The target is a Rieske domain-containing protein from Azospirillum.

Target sequence: MRVVEFDRTQHNGVLAGEVHYFLLAHEGHKPLLCGGKCPHRGGPLFLGAGNHKTGSVKCPWHETTFPRATLEKQSVPAVMIGDRVTAVFDLPDDAVLAPYHHERIIANERS

Starting binder sequence: GIDDDDDDDDDEDIKEFEKLFKKFKKKAGGDVKLDDLKELIELFMFMWKIQWKYYDKDGEPSPEIQPFLEMFLAIFVAMIRKIQKKEKKKKQ

Co-folded model of the target and the binder:
Amino acid sequence: MRVVEFDRTQHNGVLAGEVHYFLLAHEGHKPLLCGGKCPHRGGPLFLGAGNHKTGSVKCPWHETTFPRATLEKQSVPAVMIGDRVTAVFDLPDDAVLAPYHHERIIANERS
Amino acid sequence: GIDDDDDDDDDEDIKEFEKLFKKFKKKAGGDVKLDDLKELIELFMFMWKIQWKYYDKDGEPSPEIQPFLEMFLAIFVAMIRKIQKKEKKKKQ
Repeated sequence: MRVVEFDRTQHNGVLAGEVHYFLLAHEGHKPLLCGGKCPHRGGPLFLGAGNHKTGSVKCPWHETTFPRATLEKQSVPAVMIGDRVTAVFDLPDDAVLAPYHHERIIANERS
Repeated sequence: GIDDDDDDDDDEDIKEFEKLFKKFKKKAGGDVKLDDLKELIELFMFMWKIQWKYYDKDGEPSPEIQPFLEMFLAIFVAMIRKIQKKEKKKKQ
């Protein structure tokens, strides 16, 4: 088990091994640090647009919208206090575990 | 918003978490070991489970529990990193 901390004003994703995770922090919805693979065919869910009213994410490959329950099932344990996020990953000691910022992660942007 | 309640008042989850965390801190005594890792992760998982009850409509923890959560997370991260540092040195 490994722990990561990041500031959501500076980072919007986490690279954990070879898997991208992205932060979902929609107003009025519980925060999630969600696995970035689409459940449908493994597409780049972490590049998906969020819906702030429903808390869902639309995968760009097939434009399939995934509800909160599905997103939560592929999320890691994460606690967010203000801008500070703390999350735990089941990873070997030598695996990559790094918060990052990617301009293409748009899940928390308002259209 | 009509969210005007103080809904952390009757939450036995927070009281239970606080009890478990105090017991863990007493047991650890200031030097957390690999054997403590499982219990420490279980405390974090419990925190993750209960946080849904204490977030307001803006996705923020309530002001009543936020200082407690911040203290727990600071200690949690320090202890986990201390264990990881010891494990990496032993494996090299």

All structures and outcomes here came from computer models, and none was checked at the bench.

## Mutant 1: Tyr55Met and Phe76Arg

Of the two, the starting design and the Tyr55Met/Phe76Arg mutant, the starting design was by far the better predicted binder. Binder Tyr55, in helix 2, had hydrogen-bonded to the backbone of target Met80, while Phe76, in helix 3, had rested against target Val88. The mutant could not be placed reliably. Losing the hydroxyl or putting a charge beside valine could each have been responsible.

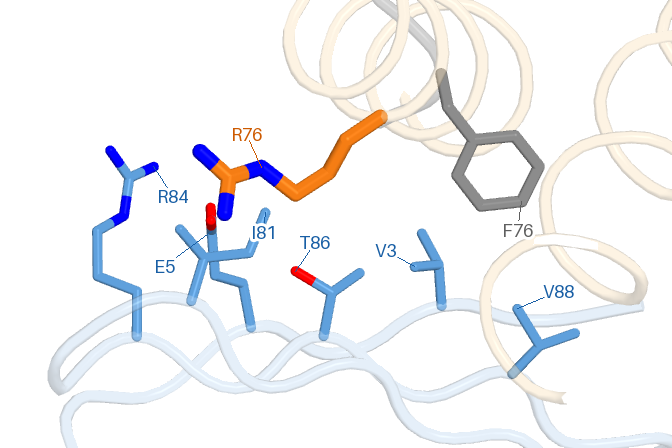
Phe76Arg near target Val3, Thr86 and Val88, with the old side chain gray, the new one orange and target residues blue. Throughout, dashed lines are the polar contacts of just the one model drawn; the description keeps to bonds found in a majority of the models.

## Mutant 2: Phe44Trp and Glu60Tyr

Phe44Trp with Glu60Tyr appeared to impair predicted binding severely. Binder Phe44, in helix 2, had nestled among target Pro77, Ala78, Val79, Thr86 and Val88, whereas loop residue Glu60 only grazed target Gly82. No dependable complex emerged. Crowding by the larger indole seemed plausible, though the replacements were not separated.

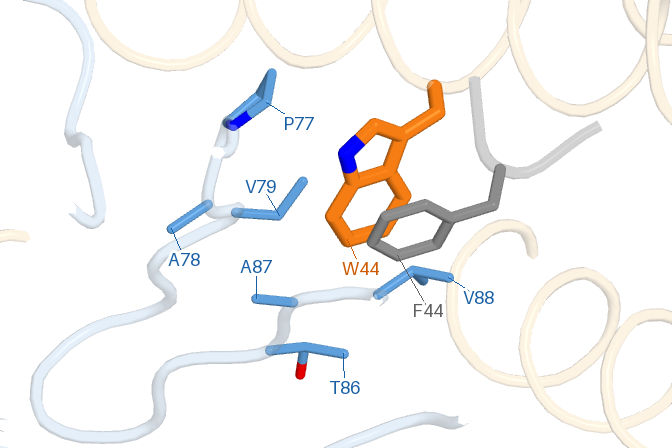
Phe44Trp among target Pro77, Val79, Thr86 and Val88.

## Mutant 3: Glu60Arg

Benchmarked against the working design, still the starting sequence, Glu60Arg ranked about equally for predicted binding and was not kept. Arginine skimmed target Gly82 just as glutamate had, suggesting that charge mattered little in this peripheral loop. Binder Gln51 lost its hydrogen bond to the target Ala78 backbone without evident cost.

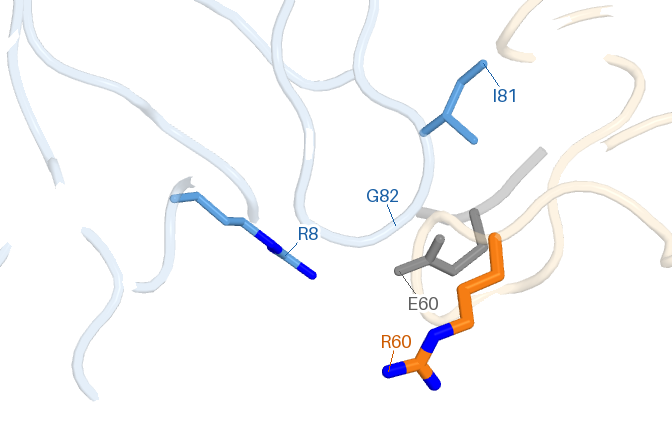
Glu60Arg near target Ile81 and Gly82.

## Mutant 4: Trp48Phe

In the screen, Trp48Phe was predicted to leave binding essentially unchanged, so the working design stood. In binder helix 2, tryptophan had covered target Val76, Pro77 and Ala78 and hydrogen-bonded to the Ala78 backbone. Phenylalanine could not make that bond, but retained Pro77 and Ala78 and reached target Lys30. New contacts elsewhere, including binder Met47 against target Ile81, may have compensated.

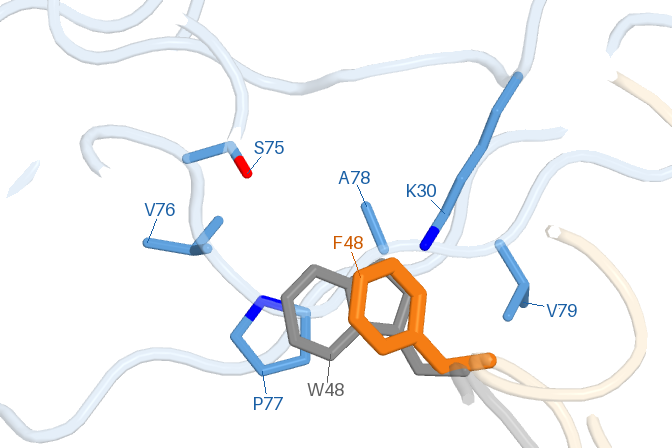
Trp48Phe beside target Lys30, Val76, Pro77 and Ala78.

## Mutant 5: Phe44Tyr

The binder bearing Phe44Tyr fell far short of the working design in the predictions, and its position on the target became uncertain. The only addition was a hydroxyl. The largely nonpolar site around target Pro77, Val79 and Val88 probably offered it neither room nor a hydrogen-bonding partner.

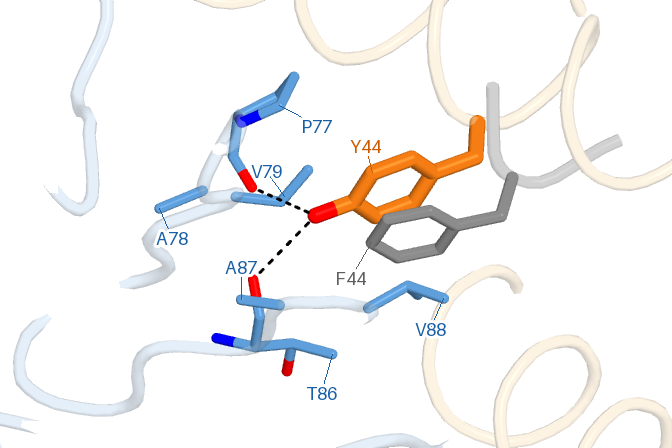
Phe44Tyr among target Pro77, Val79, Thr86 and Val88.

## Mutant 6: Phe44Met and Tyr55Ile

So here was the deal with Phe44Met plus Tyr55Ile: predicted binding was much worse. The binder gave up both the ring beside target Val79 and Val88 and the tyrosine that bonded to target Met80, and no trustworthy arrangement was found. Methionine may have filled phenylalanine's site poorly, but Tyr55Ile could also have been to blame.

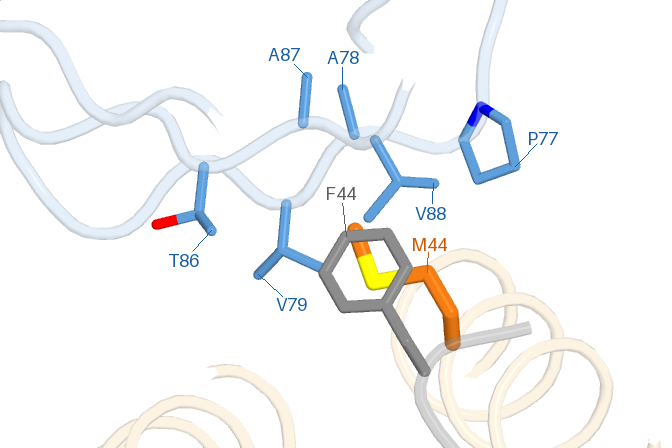
Phe44Met among target Pro77, Val79, Thr86 and Val88.

## Mutant 7: Ile80Val

Between the working design and the Ile80Val mutant, the better predicted binder was the mutant, which became the new working design. Both side chains, on binder helix 3, touched target Val3. Being one carbon smaller, valine perhaps fitted more comfortably, but the unchanged contacts did not explain the gain.

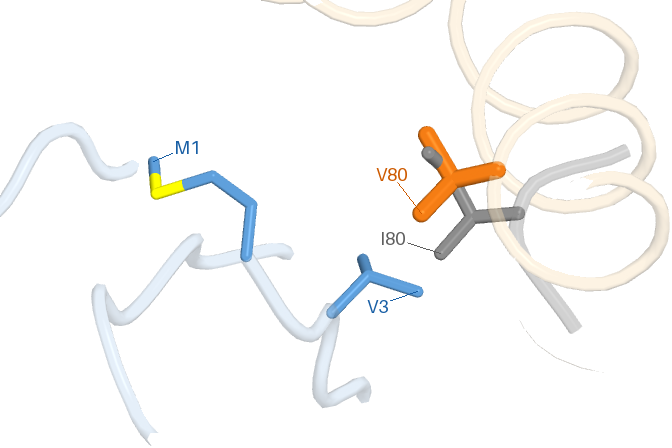
Ile80Val beside target Met1 and Val3.

## Mutant 8: Met45Ile and Trp48Met

Met45Ile with Trp48Met appeared to improve modelled binding, and both joined Val80 in the working design. In binder helix 2, Ile45 kept methionine's contact with target Pro77. Met48 held on to target Pro77 and Ala78 and added Val79, while giving up Lys30, Val76 and the Ala78 hydrogen bond.

Elsewhere, binder Leu37 reached target Met1, and binder Tyr55 settled against target His29 and Lys30. Flexible methionine may have let the helix sit better, though neither replacement could be credited alone.

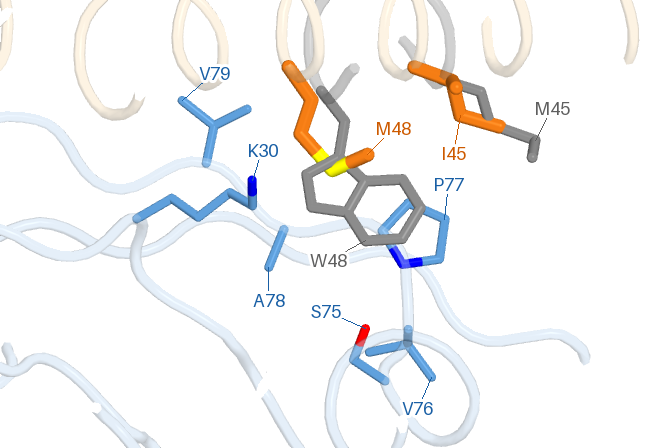
Trp48Met and Met45Ile near target Pro77, Ala78 and Val79.

## Mutant 9: Phe44Tyr and Lys91Glu

Set against the working design, Phe44Tyr with Lys91Glu ranked far lower for predicted binding, with no credible binding mode. Binder Lys91, in helix 3, had formed a salt bridge with target Asp93, which glutamate would be expected to repel. However, Phe44Tyr had already been very damaging alone, so the cost of the charge reversal remained unknown.

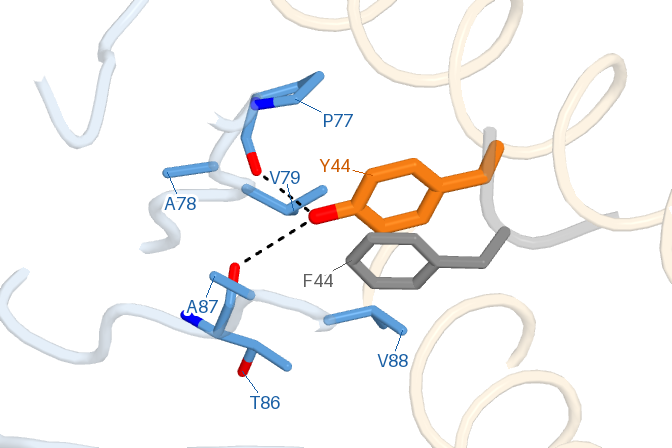
Phe44Tyr surrounded by target Pro77, Ala78, Val79 and Val88.

## Mutant 10: Ile41Arg and Trp52Asp

The calculations predicted that Ile41Arg with Trp52Asp, both in binder helix 2, would weaken binding. Ile41 had touched target Met1 and Val88, and arginine kept only Met1. Asp52 stayed against target Lys30, as tryptophan had, and formed a salt bridge with it, but binder Asp56 lost its own bridge to that lysine. The mutant seemingly traded one ion pair for another while shedding nonpolar surface.

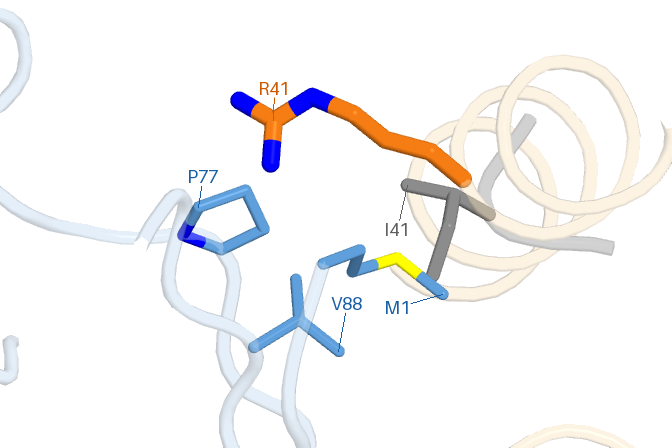
Ile41Arg near target Met1, Pro77 and Val88.

## Mutant 11: Gln66Lys

The binder carrying Gln66Lys underperformed the working design in the model. Either side chain, on binder helix 3, lay against target Ile81, which offered a charge no partner. Binder Tyr55 also left target His29 and Lys30 to hydrogen-bond with the Met80 backbone, and the bridge from binder Asp56 to target Lys30 disappeared. Those indirect changes may have caused the decline.

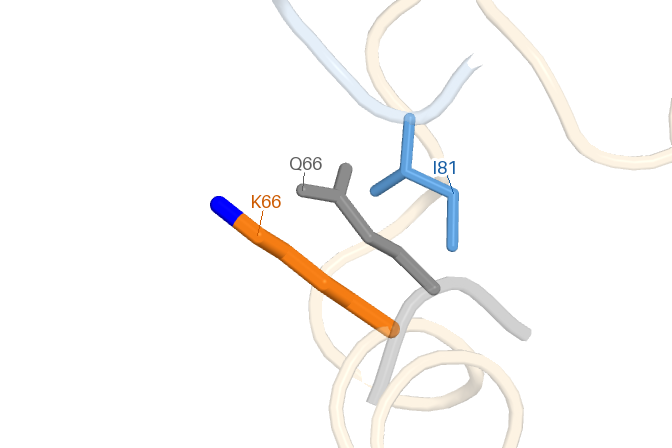
Gln66Lys beside target Ile81.

## Mutant 12: Asp56Gln

With Asp56Gln, the story was that predicted binding got much worse. Asp56, in binder helix 2, had paired with target Lys30, and neutral glutamine could not supply that charge attraction. The mutant's placement became unreliable, suggesting that the salt bridge helped anchor this part of the helix.

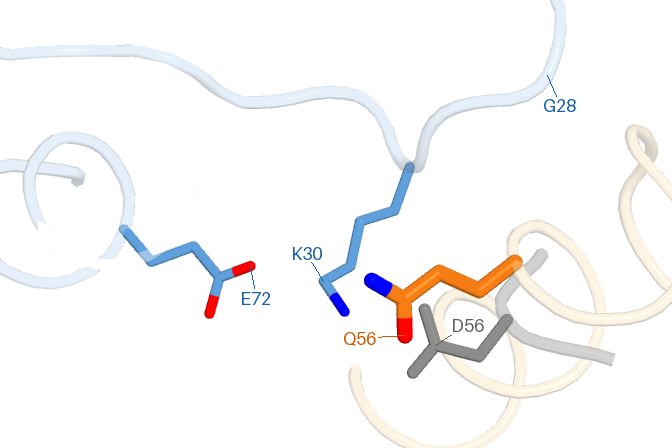
Asp56Gln near target Gly28, Lys30 and Glu72, with the mutant laid onto the earlier design's pose.

## Mutant 13: Trp52Asp

Of the working design and the Trp52Asp mutant, the working design was predicted to bind far better. Binder Trp52 had offered target Lys30 a broad ring to lie against. Aspartate removed that surface and put another acid near binder Asp56, and no convincing complex formed. Why it fared worse alone than alongside Ile41Arg was unclear.

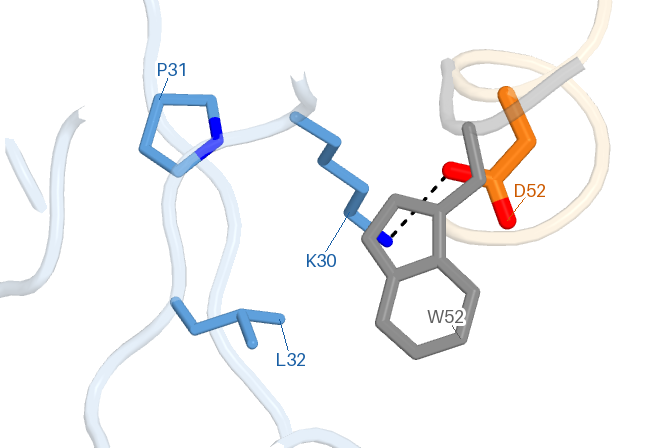
Trp52Asp near target Lys30, Pro31 and Leu32.

## Mutant 14: Ile45Thr

Ile45Thr appeared to damage predicted binding badly, leaving the binder without a well-defined position. Binder Ile45, like methionine before it, had made a hydrophobic contact with target Pro77. Threonine kept the branching but was shorter and polar, so it probably covered the proline ring poorly.

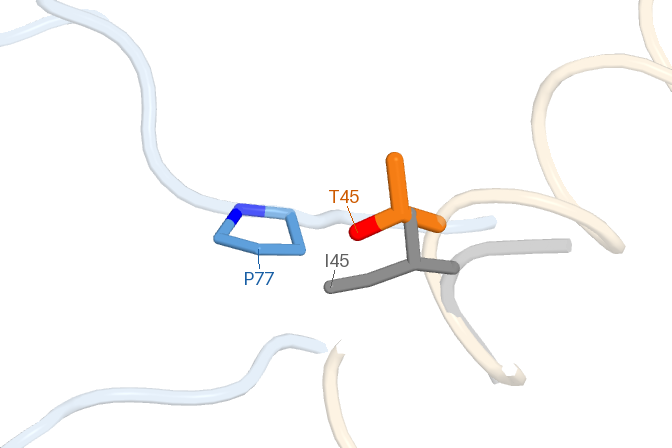
Ile45Thr beside target Pro77.

## Mutant 15: Met48Phe

Compared with the working design, Met48Phe ranked lower for predicted binding. Binder Phe48 retained target Pro77 and Ala78 but exchanged Val79 for Lys30, adding a hydrogen bond through its own backbone. Binder Leu37 lost target Met1, and binder Tyr55 lost target His29 and Lys30, undoing gains seen in mutant 8. Since phenylalanine had earlier matched tryptophan, methionine probably suited this spot better than either rigid ring.

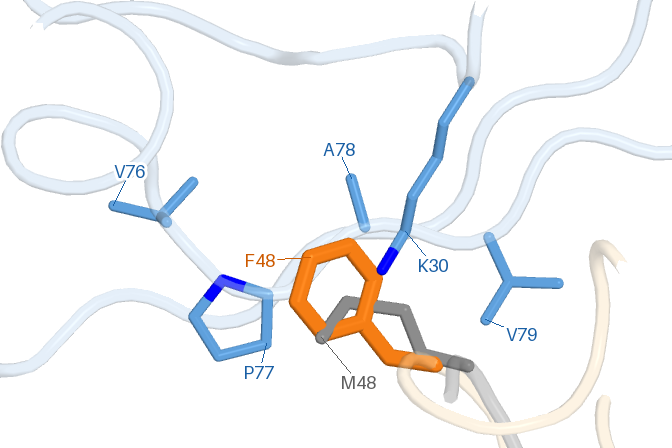
Met48Phe beside target Lys30, Pro77, Ala78 and Val79.

## Mutant 16: Leu69Ala

In the screen, Leu69Ala was predicted to strengthen binding, and it entered the working design. Leucine, in binder helix 3, had pressed against target Ile81, whereas alanine hardly reached it. Less contact did not itself explain the gain, although relief of crowding or alanine's preference for helices might have contributed.

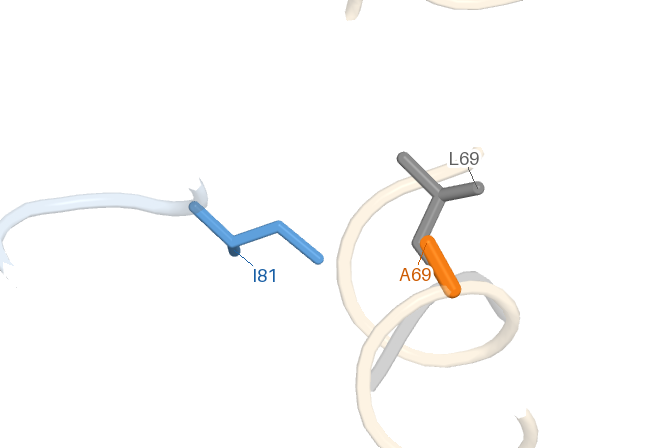
Leu69Ala beside target Ile81.

## Mutant 17: Gln84Ala

The binder bearing Gln84Ala performed much like the working design in the predictions and was not adopted. Gln84, in binder helix 3, had hydrogen-bonded to the backbone of target Met1, while alanine made no lasting contact. That bond, at the target's chain end, was probably worth little because water could substitute for it.

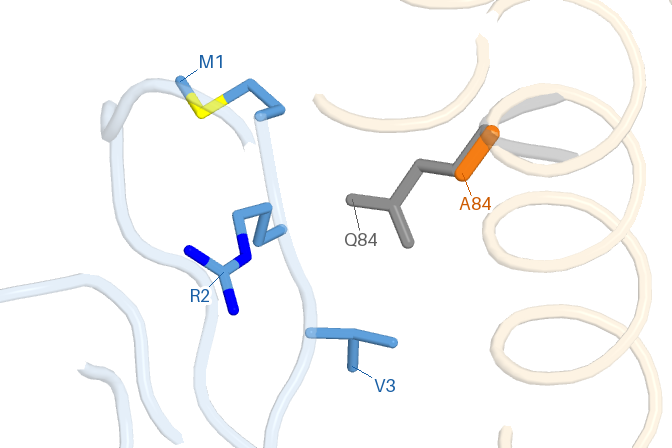
Gln84Ala near target Met1, Arg2 and Val3.

## Mutant 18: Leu37Lys

The upshot for Leu37Lys was weaker predicted binding. Lysine, in binder helix 2, still touched target Met1, but was presumably a poorer partner than leucine for that nonpolar side chain. Binder Val80 also reached Met1, while binder Glu87 came close to target Asp93, possibly adding repulsion.

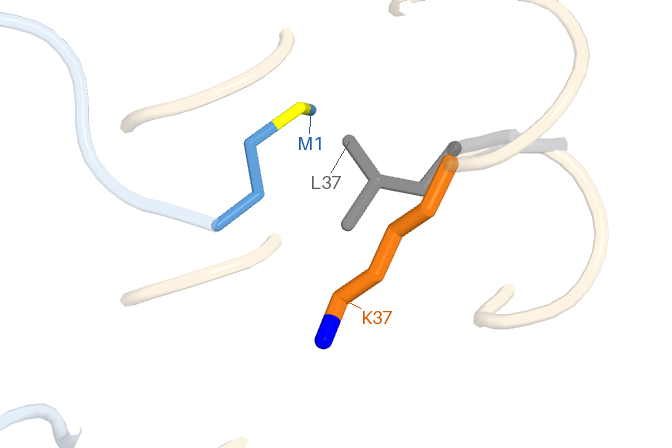
Leu37Lys beside target Met1.

## The resulting design

The best design carried Met45Ile, Trp48Met, Leu69Ala and Ile80Val. It was predicted to bind far better than the starting design, with a confidently modelled interface.

Final binder sequence: GIDDDDDDDDDEDIKEFEKLFKKFKKKAGGDVKLDDLKELIELFIFMMKIQWKYYDKDGEPSPEIQPFAEMFLAIFVAMVRKIQKKEKKKKQ

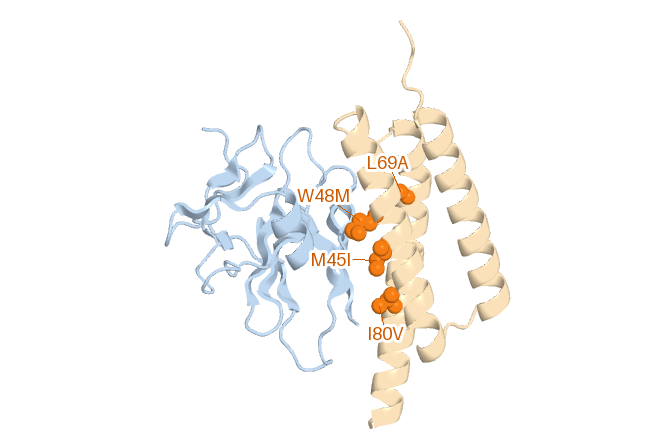
The whole final complex, with the target pale blue, the binder pale orange and side chains differing from the start as orange spheres.

## What the target wanted

The predictions favored a closely fitting hydrophobic face over target Pro77, Ala78, Val79 and Val88: phenylalanine at binder position 44, isoleucine at 45 and flexible methionine at 48. Binder Leu37 and Ile41 extended that face to target Met1. Around target Lys30, they favored the ring of binder Trp52 and the charge of Asp56, with Tyr55 alongside, although Tyr55 was never changed alone.

On binder helix 3, smaller side chains were preferred at 69 and 80, facing target Ile81 and Val3. Binder Leu73, Phe76 and Val77 covered the target's strands, and Arg81 and Lys91 paired with target Glu5 and Asp93, but none was tested individually. Binder positions 60 and 84 tolerated the single replacements tried.

The predictions argued against a hydroxyl at binder position 44 or 45, an aromatic ring in place of Met48, lysine at 37 or 66, aspartate at 52, and loss of the negative charge at 56.